Scientist: The target is a Fido domain-containing protein from Archaea, and we begin from a minibinder.
Target sequence: MRDPRIEYTGSGEYPIKKYELEKLIEYTPRRDSLEIAAYYLKNIILLQAFPDGNHRTALYAVELFLKKNGYSFNYTPEESYEFRKELYSRRLRQYKTYEERPVSVLKEDDNQVFSFCFEFVRSHAG
Starting binder sequence: MSRRIPVDDLSDAELERTIERLGAEVADLSDAAERAFVRGDLRRAARLNARRMRRFLRLFMAKVRRRR

This is the structural model for those sequences.
């Protein structure tokens, strides 16, 4: 059981997620950089490769990706916290009891999870 | 910023070896963090997980570059 007061609450097994990471990269859409960044933001979080820090890791990955594509990516700690809180709620509504999601979920971009990630990227990329 | 050779400057063969090495490092750090957690060494577990996250970011960027 996770204790919210502890920054590390268990492990996510990278070897178990290896196939999903390969598919995440393979399924990268042929769209503009902001759409691709939203795709990465959503899907690194959904991957859940870490017991903690999945949102922070995804935000850093998007920052690195956008920088290589000519964008800054800026948000305050409060904005990051509110993003994490709202996305968690949307994830639960969309994917709540699915223990093993098929990799086709990576391609979904017509739901409340993707749309929120895209709005966050669009609002904070400059 | 690290003085290590950037992923963008690696040859294809070097990139493949880097991806393999980073994948193994992420797995090793995951195991080490879990062992520390089970022993109750929560500070060490958190440090190892932070290290794993940094390796994952490099791995992610290497895989993105490979796709190009």
């Amino acid at each position: 059981m996770r204790d919210p007061r502890i920054e590390y609450t268990g492990s996510g097994e990278y070897p178990i997620k290896k196939y999903e990471l390969e598919k995440l990269i393979e399924y990268t859409p042929r769209r503009d950089s902001l759409e691709i960044a939203a795709y990465y933001l959503k899907n690194i979080i959904l991957l859940q490769a870490f017991p903690d820090g999945n949102h922070r890791t995804a935000l850093y990955a998007v920052e690195l990706f956008l920088k290589k594509n000519g964008y800054s990516f800026n948000y305050t700690p409060e904005e990051s916290y509110e993003f994490r809180k709202e996305l968690y709620s949307r994830r639960l509504r969309q994917y709540k009891t699915y223990e093993e999601r098929p990799v086709s979920v990576l391609k979904e971009d017509d739901n409340q999870v993707f749309s929120f990630c895209f709005e966050f990227v669009r609002s904070h990329a400059g | 910023m690290s003085r290590r050779i950037p992923v963008d400057d690696l040859s294809d063969a070097e990139l493949e070896r880097t991806i393999e090495r980073l994948g193994a490092e992420v797995a090793d750090l995951s195991d080490a963090a879990e062992r520390a957690f089970v022993r109750g060494d929560l500070r060490r577990a958190a440090r190892l997980n932070a290290r794993r996250m940094r390796r994952f970011l490099r791995l992610f960027m290497a895989k993105v570059r490979r796709r190009r």
All the structures here are computed, and so is each verdict on binding: it is a prediction that rests on how a modelled interface scores, not a measurement. First, Glu34→Asn, in the binder's helix 1. Is it predicted to make this a weaker binder of the target?

Colleague: No, a stronger one is predicted. In the parent, Glu34 hydrogen-bonds to the target's Ser11. In the mutant, Asn34 gives that up and rests against the target's Glu13 instead, while the binder's Leu59 loses its contact with the target's Tyr14. A likely reason is charge: asparagine is neutral, so it can sit beside the acidic Glu13 without the repulsion a glutamate would feel. Asn34 is carried forward into the new parent.

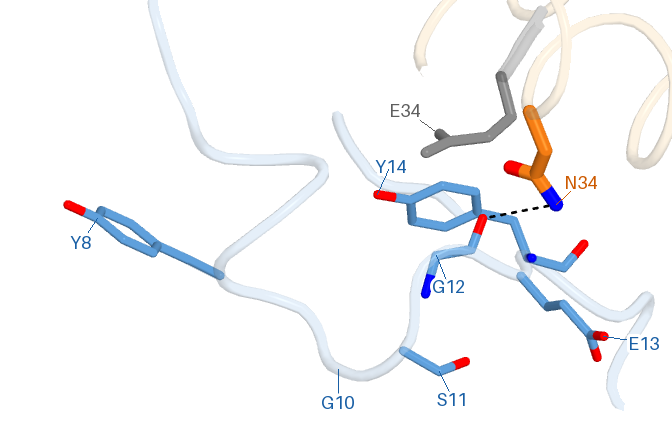
Glu34→Asn in close-up, with the old side chain gray, the new one orange and the target's residues, among them Ser11, Glu13 and Tyr14, blue. Throughout, dashed lines are the polar contacts of just the one model drawn; the description keeps to bonds found in a majority of the models.

Scientist: Next, Val38→Glu, also in helix 1. Does the model expect it to hurt binding?

Colleague: Yes, it is predicted to hurt binding badly. The contacts don't explain why. Val38 has no steady contact with the target in the parent, and Glu38 has none in the mutant. The modelled pose does shift, and the binder's Met53 picks up the target's Thr57, but nothing listed as lost accounts for so large a drop. The parent keeps Val38.

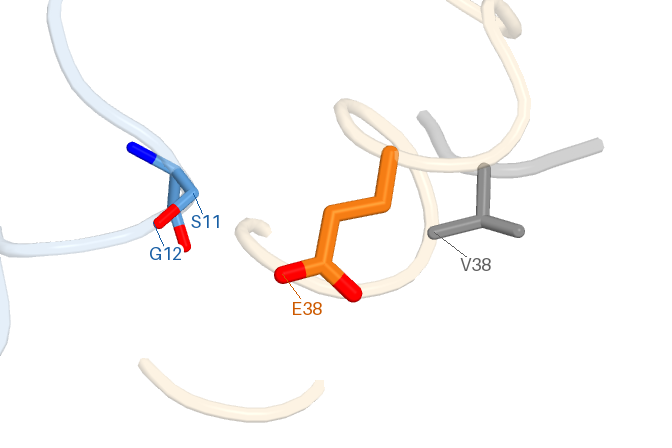
Close-up of Val38→Glu, with the target's Ser11 and Gly12.

Scientist: Now a pair in helix 2: Phe56→Trp with Met61→Tyr. Does this mutant lose predicted affinity for the target?

Colleague: Yes, a plain loss of affinity is predicted. Trp56 still covers the target's Leu21, Ile44, Phe50 and Thr57, swapping Leu47 for Leu24. Tyr61 keeps Leu64 and Lys68 but loses Phe65, which Met61 touches in the parent. Nearby, the binder's Arg52 lets go of Phe50 and of the backbone of Ala49, and Leu59 leaves Leu21. New contacts with Tyr14 from helix 1 don't make up for this. Perhaps the added bulk disturbs the neighbors, but the pair can't show which replacement is to blame. Neither is kept.

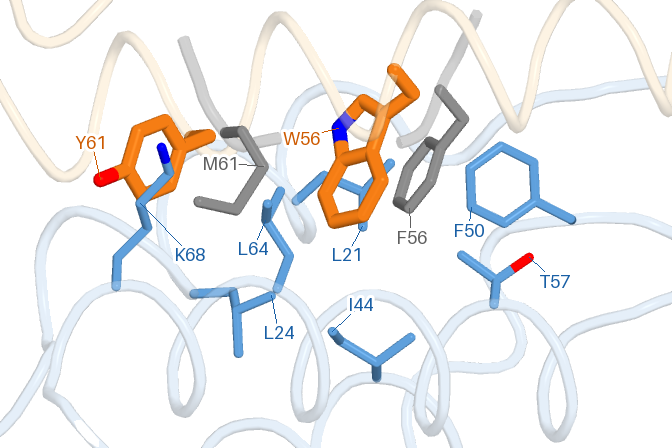
Close-up of Phe56→Trp and Met61→Tyr, with the target's Leu21, Leu24, Ile44, Phe50, Thr57, Leu64 and Lys68.

Scientist: Another helix 2 pair: Phe60→Leu with Met61→Leu. Pick the right word for this mutant's predicted binding: stronger or weaker?

Colleague: Weaker, and by a large margin in the prediction. In the parent, Phe60 packs against the target's Ile25, Tyr40, Ile44 and Ala61, while Met61 covers Leu64, Phe65 and Lys68. The model can't place the mutant with confidence, so there are no new contacts to compare. One plausible factor is size: leucine is smaller than phenylalanine and has no aromatic ring, so it may fill the space among those four residues poorly. The two replacements come together, though, so neither takes the blame alone. The parent stands.

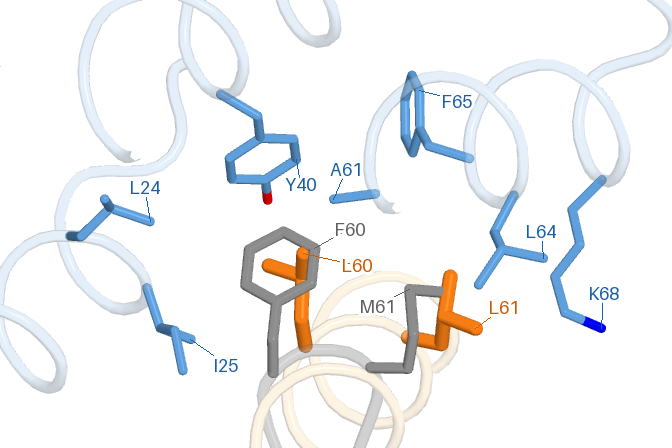
Close-up of Phe60→Leu and Met61→Leu, with the target's Ile25, Tyr40, Ala61, Leu64, Phe65 and Lys68.

Scientist: What about Arg52→Tyr, in helix 2? Is it predicted to make a weaker binder?

Colleague: Yes, much weaker. Arg52 in the parent hydrogen-bonds to the backbone of the target's Ala49 and lies against Phe50. With Tyr52 the model finds no placement it trusts, so what replaces those contacts is unknown. Tyrosine can still stack on a greasy neighbor, but it lacks arginine's positive charge, and that may be what is missed beside a loop that also holds the acidic Asp52. Arg52 stays.

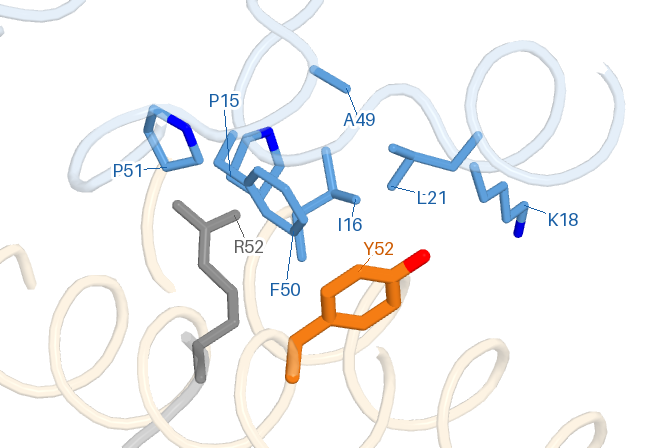
Close-up of Arg52→Tyr, with the target's Ala49, Phe50 and Pro51 among the residues drawn.

Scientist: Two more in helix 2, tried together: Asn49→Lys and Lys63→Tyr. Do they hurt the predicted binding?

Colleague: No, they are predicted to help. Asn49 only packs on the target's Pro51, whereas Lys49 forms a salt bridge with Asp52. Lys63 has a salt bridge with the target's Glu22 and packs on Leu21 and Ile25. Tyr63 keeps both of those greasy contacts, packs on Glu22 as well, and replaces the salt bridge with a hydrogen bond. The pose shifts, and the binder's Arg52 now pairs with Asp52 too. Opposite charges meeting at Asp52 probably contribute, but the gain belongs to the pair. Both replacements are carried forward, so the parent now has Asn34, Lys49 and Tyr63.

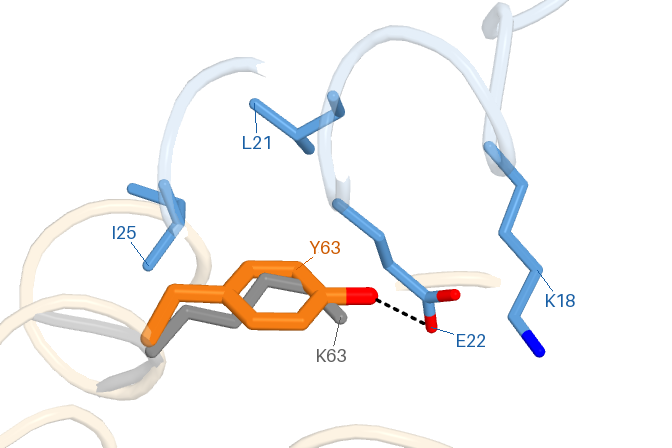
Close-up of Lys63→Tyr, with the target's Lys18, Leu21, Glu22 and Ile25.

Scientist: On that parent, Leu57→Glu in helix 2. Does the mutant lose predicted affinity?

Colleague: Yes, a large loss is predicted. Leu57 sits against the target's Tyr60, Ala61 and Leu64, a mostly greasy surface. With Glu57 the model has no pose it can stand behind. The likely problem is charge: a glutamate placed there would have to give up water, with no positive partner among those three residues to repay it. Leu57 stays in the parent.

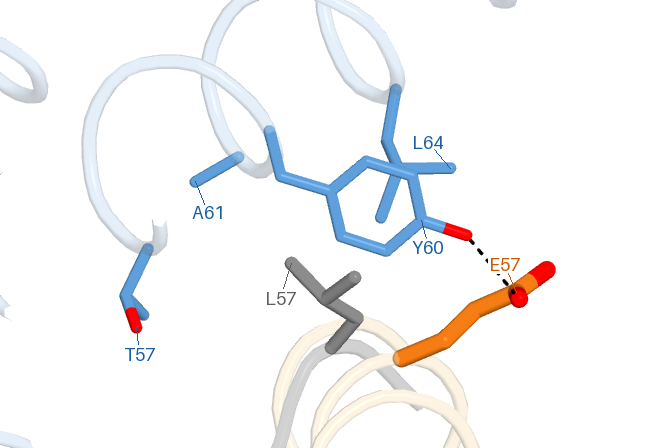
Close-up of Leu57→Glu, with the target's Thr57, Tyr60, Ala61 and Leu64.

Scientist: Then a subtle one, Leu59→Ile, in the same helix. Stronger or weaker, by prediction?

Colleague: Weaker, plainly though not drastically. Leu59 packs on the target's Leu21; Ile59 packs on Ile16 instead. The pose shifts with it. The binder's Val26 and Arg52 both come off Phe50, and Met53 leaves Thr57, while Phe56 gains Ile16 and Pro51 and Met61 gains Lys68. Both side chains are greasy and equal in size, so the difference is probably one of shape. The parent keeps Leu59.

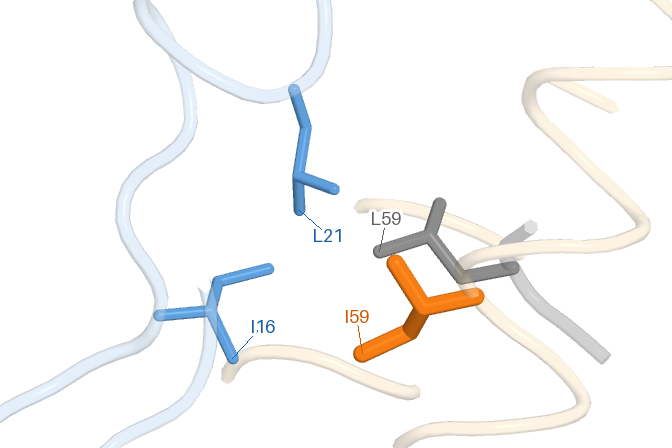
Close-up of Leu59→Ile, with the target's Ile16 and Leu21.

Scientist: Arg67→Lys, near the end of helix 2. Is a weaker binder predicted?

Colleague: No, predicted binding is about unchanged. Arg67 packs on the target's Ile25 and lies close to Arg30, which has the same charge. Lys67 keeps the Ile25 contact, and the crowding with Arg30 is no longer seen. Since lysine is also positive and still covers Ile25, it seems reasonable that little changes. With no clear gain, the parent keeps Arg67.

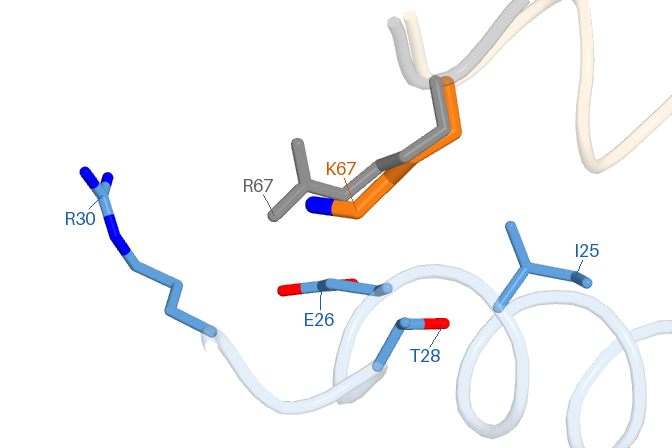
Close-up of Arg67→Lys, with the target's Ile25, Glu26, Thr28 and Arg30.

Scientist: A helix 2 pair again: Phe56→Leu and Tyr63→Leu. Do they hurt the modelled binding?

Colleague: Yes, severely, according to the prediction. Phe56 touches the target's Leu21, Phe50 and Thr57. Leu56 holds on to Phe50 but trades the other two for Ile16 and Pro51. Leu63 still packs on Leu21 and Ile25, yet loses both the packing and the hydrogen bond that Tyr63 has with Glu22. The pose moves, and the binder's Val26 and Arg52 leave Phe50. Leucine lacks an aromatic ring at 56 and a polar group at 63, and either lack could matter. The parent is unchanged.

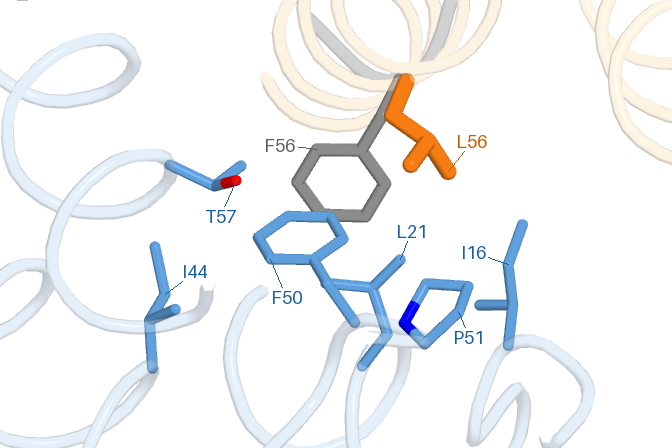
Close-up of Phe56→Leu, with the target's Ile16, Leu21, Ile44, Phe50, Pro51 and Thr57.

Scientist: Back to position 52, with Arg52→Thr. Does this mutant lose predicted affinity?

Colleague: Yes, and the predicted loss is large. Arg52 in the current parent packs on the target's Phe50 and forms a salt bridge with Asp52. Thr52 has only a faint contact with Ile16. The pose shifts, and the binder's Lys49 loses its own salt bridge with Asp52. Threonine is short and uncharged, so it probably can't do either of arginine's jobs. Arg52 stays.

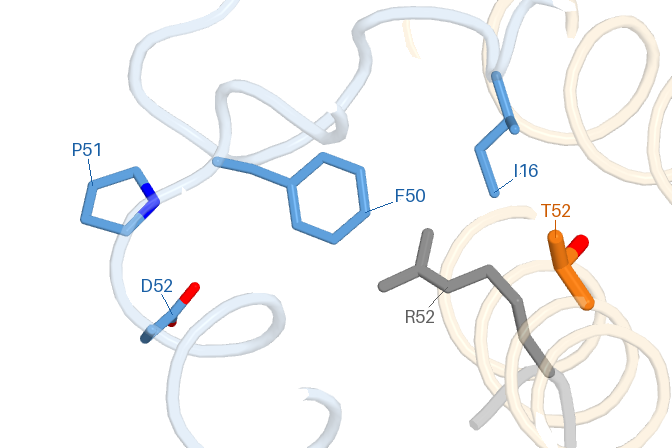
Close-up of Arg52→Thr, with the target's Ile16, Phe50, Pro51 and Asp52.

Scientist: Leu57→Phe keeps position 57 greasy. Stronger or weaker in the prediction?

Colleague: Weaker, by a wide margin. The parent's Leu57 rests on the target's Tyr60, Ala61 and Leu64, and the model can't settle on a pose for the Phe57 mutant. Phenylalanine is just as water-shy as leucine but larger, so the space here may be too tight for it. Without a trusted pose, that remains a guess. Leu57 stays.

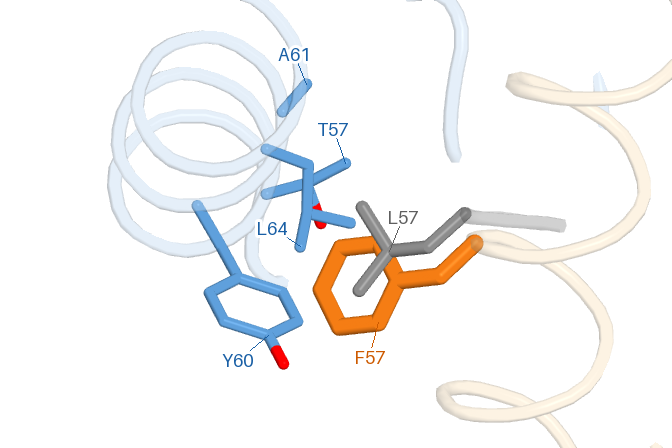
Close-up of Leu57→Phe, with the target's Thr57, Tyr60, Ala61 and Leu64.

Scientist: Lys49→Tyr together with Phe60→Trp, both in helix 2. Is a weaker binder predicted?

Colleague: Yes, far weaker. The parent's Lys49 has its salt bridge with the target's Asp52, and Phe60 packs among Ile25, Tyr40, Ile44 and Ala61. The mutant has no reliable modelled pose. Tyr49 can't supply the positive charge, and Trp60 is bulkier than phenylalanine; either may contribute, and the pair doesn't separate them. The parent keeps both residues.

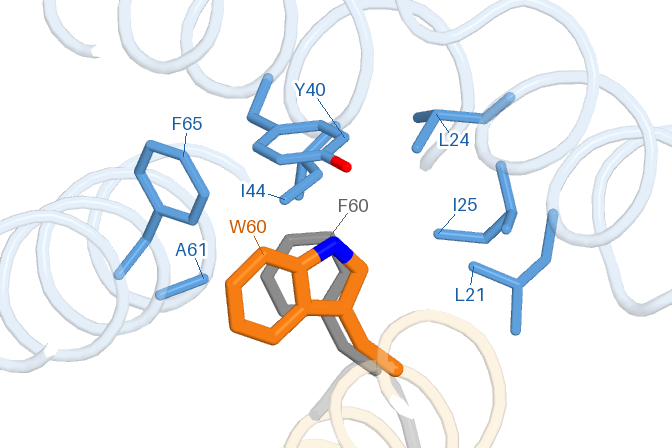
Close-up of Phe60→Trp, with the target's Leu21, Leu24, Ile25, Tyr40, Ile44, Ala61 and Phe65.

Scientist: Leu57→Met with Arg67→Leu, again in helix 2. Does the model say they hurt binding?

Colleague: Yes, it predicts a large drop, though the replaced residues keep their contacts. Met57 still packs on the target's Tyr60, Ala61 and Leu64 and adds Thr57, and Leu67 still covers Ile25. The losses are elsewhere: as the pose shifts, the binder's Arg52 leaves Phe50, Leu59 leaves Leu21 and Phe60 leaves Ile44. Those may account for part of the drop, but what triggers them isn't clear, nor is which replacement matters more. Neither is adopted.

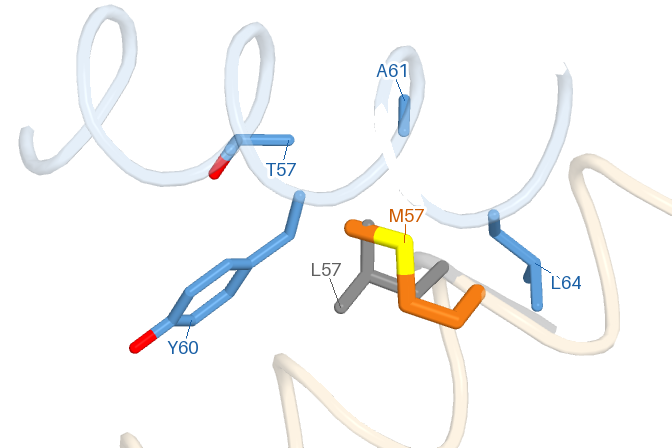
Close-up of Leu57→Met, with the target's Thr57, Tyr60, Ala61 and Leu64.

Scientist: Phe56→Gln and Met61→Leu, as a pair. Does this mutant lose predicted affinity?

Colleague: Yes, much of it, by the prediction. Gln56 stays on the target's Phe50 and gains hydrogen bonds to Thr57 and to the backbone of Asp52, but it gives up Leu21. Leu61 just grazes Leu64 and loses Phe65. The pose shifts, and the binder's Lys49 loses its salt bridge with Asp52. Glutamine is polar, so it is probably a poor stand-in for phenylalanine's greasy ring, even with new hydrogen bonds. Met61→Leu may share the blame. The parent stands.

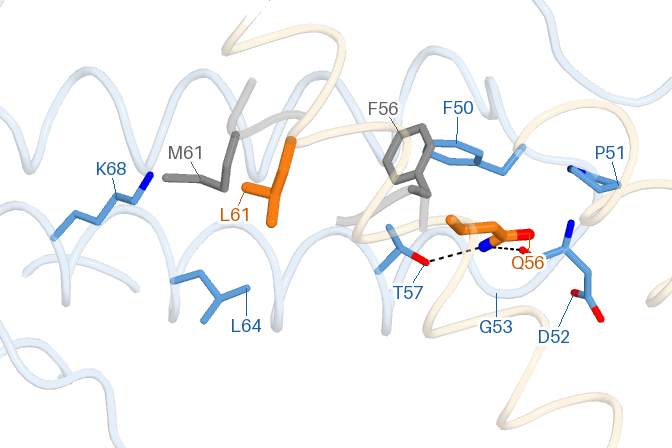
Close-up of Phe56→Gln and Met61→Leu, with the target's Phe50, Asp52, Thr57, Leu64 and Lys68 among the residues drawn.

Scientist: Phe56→Leu now comes alone, with Tyr63 left in place. Stronger or weaker, by prediction?

Colleague: Weaker, and again by a large margin. Leu56 makes the same trade as it does beside Leu63: it keeps the target's Phe50, loses Leu21 and Thr57, and gains Ile16 and Pro51. The binder's Val26 and Arg52 again leave Phe50. So this replacement is enough for a large predicted loss without any change at 63. Leucine's smaller, non-aromatic side chain is the likely cause. Phe56 stays.

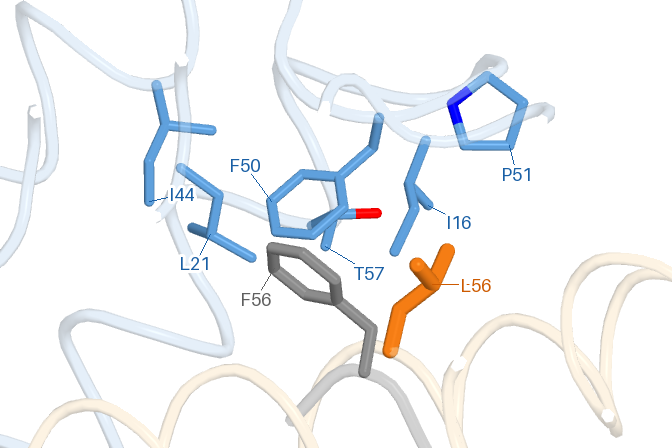
Close-up of Phe56→Leu as a single edit, with the target's Ile16, Leu21, Ile44, Phe50, Pro51 and Thr57.

Scientist: Over to helix 1, with Phe37→Val. Is a weaker binder predicted?

Colleague: No, binding is predicted to stay about the same. Phe37 has no steady contact with the target in the current parent, and neither does Val37, so there is little at the interface for the swap to disturb. The parent keeps Phe37.

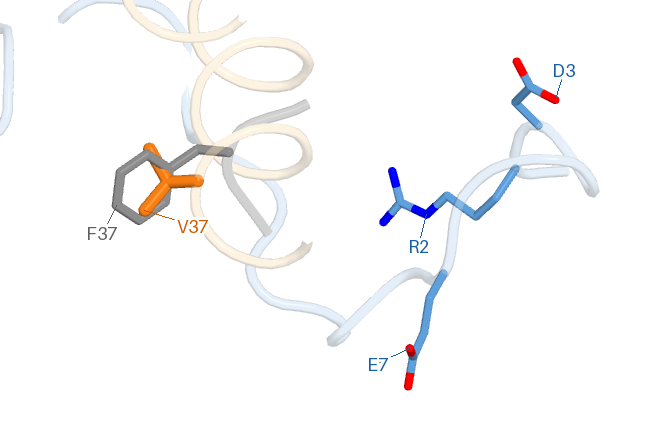
Close-up of Phe37→Val, with the target's Arg2, Asp3 and Glu7.

Scientist: And Phe56→Met with Tyr63→Leu, in helix 2? Do they hurt the predicted binding?

Colleague: Yes, plainly, but less than Phe56→Leu does with the same Tyr63→Leu. Met56 keeps the target's Phe50 and gains Pro51, but loses Leu21 and Thr57. Leu63 drops its contacts with Glu22. The binder's Val26 and Arg52 leave Phe50, and Leu59 leaves Leu21. Methionine is longer than leucine, which may soften the loss, but it has no ring. The parent is kept.

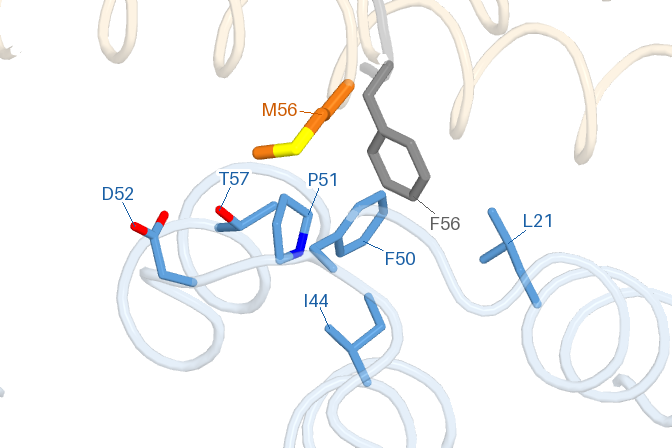
Close-up of Phe56→Met, with the target's Leu21, Ile44, Phe50, Pro51, Asp52 and Thr57.

Scientist: So which design comes out on top?

Colleague: The one with Glu34→Asn, Asn49→Lys and Lys63→Tyr, predicted to bind far more strongly than the starting design.
Best design sequence: MSRRIPVDDLSDAELERTIERLGAEVADLSDAANRAFVRGDLRRAARLKARRMRRFLRLFMAYVRRRR

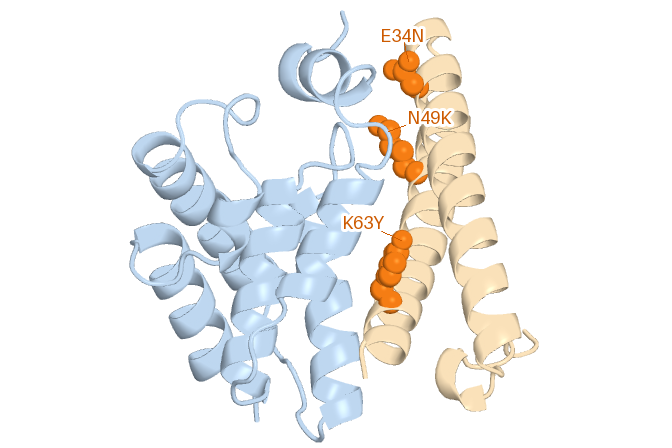
The whole final complex, with the target pale blue, the binder pale orange and the side chains that differ from the start shown as orange spheres.

Scientist: What does this target want from a binder, then?

Colleague: The predictions favor a greasy face on helix 2 with charge at its edge. Phe56 is best left alone: leucine alone costs a lot, and tryptophan, glutamine and methionine all do worse in pairs. Leu57 looks equally strict, since glutamate and phenylalanine each fail badly, and methionine fails in a pair. Leu59 is preferred over isoleucine. Phe60 and Met61 appear to suit their greasy surroundings, but they are only tested in pairs, so that advice is softer.

Near the target's Asp52, positive side chains are favored. Arg52 tolerates neither tyrosine nor threonine, and Lys49 arrives in a winning pair and makes a salt bridge there. Tyr63, from the same pair, offers both a ring and a polar group beside Leu21, Ile25 and Glu22. At 34, near Glu13, neutral asparagine is favored over glutamate. Position 67 accepts either arginine or lysine, and 37 seems free to vary, at least to valine. What to avoid is a charge against the greasy patch around Tyr60, Ala61 and Leu64, a smaller or polar side chain at 56, and the loss of Arg52. Val38 is a caution too: glutamate there is predicted to be very costly, although the residue has no steady contact with the target.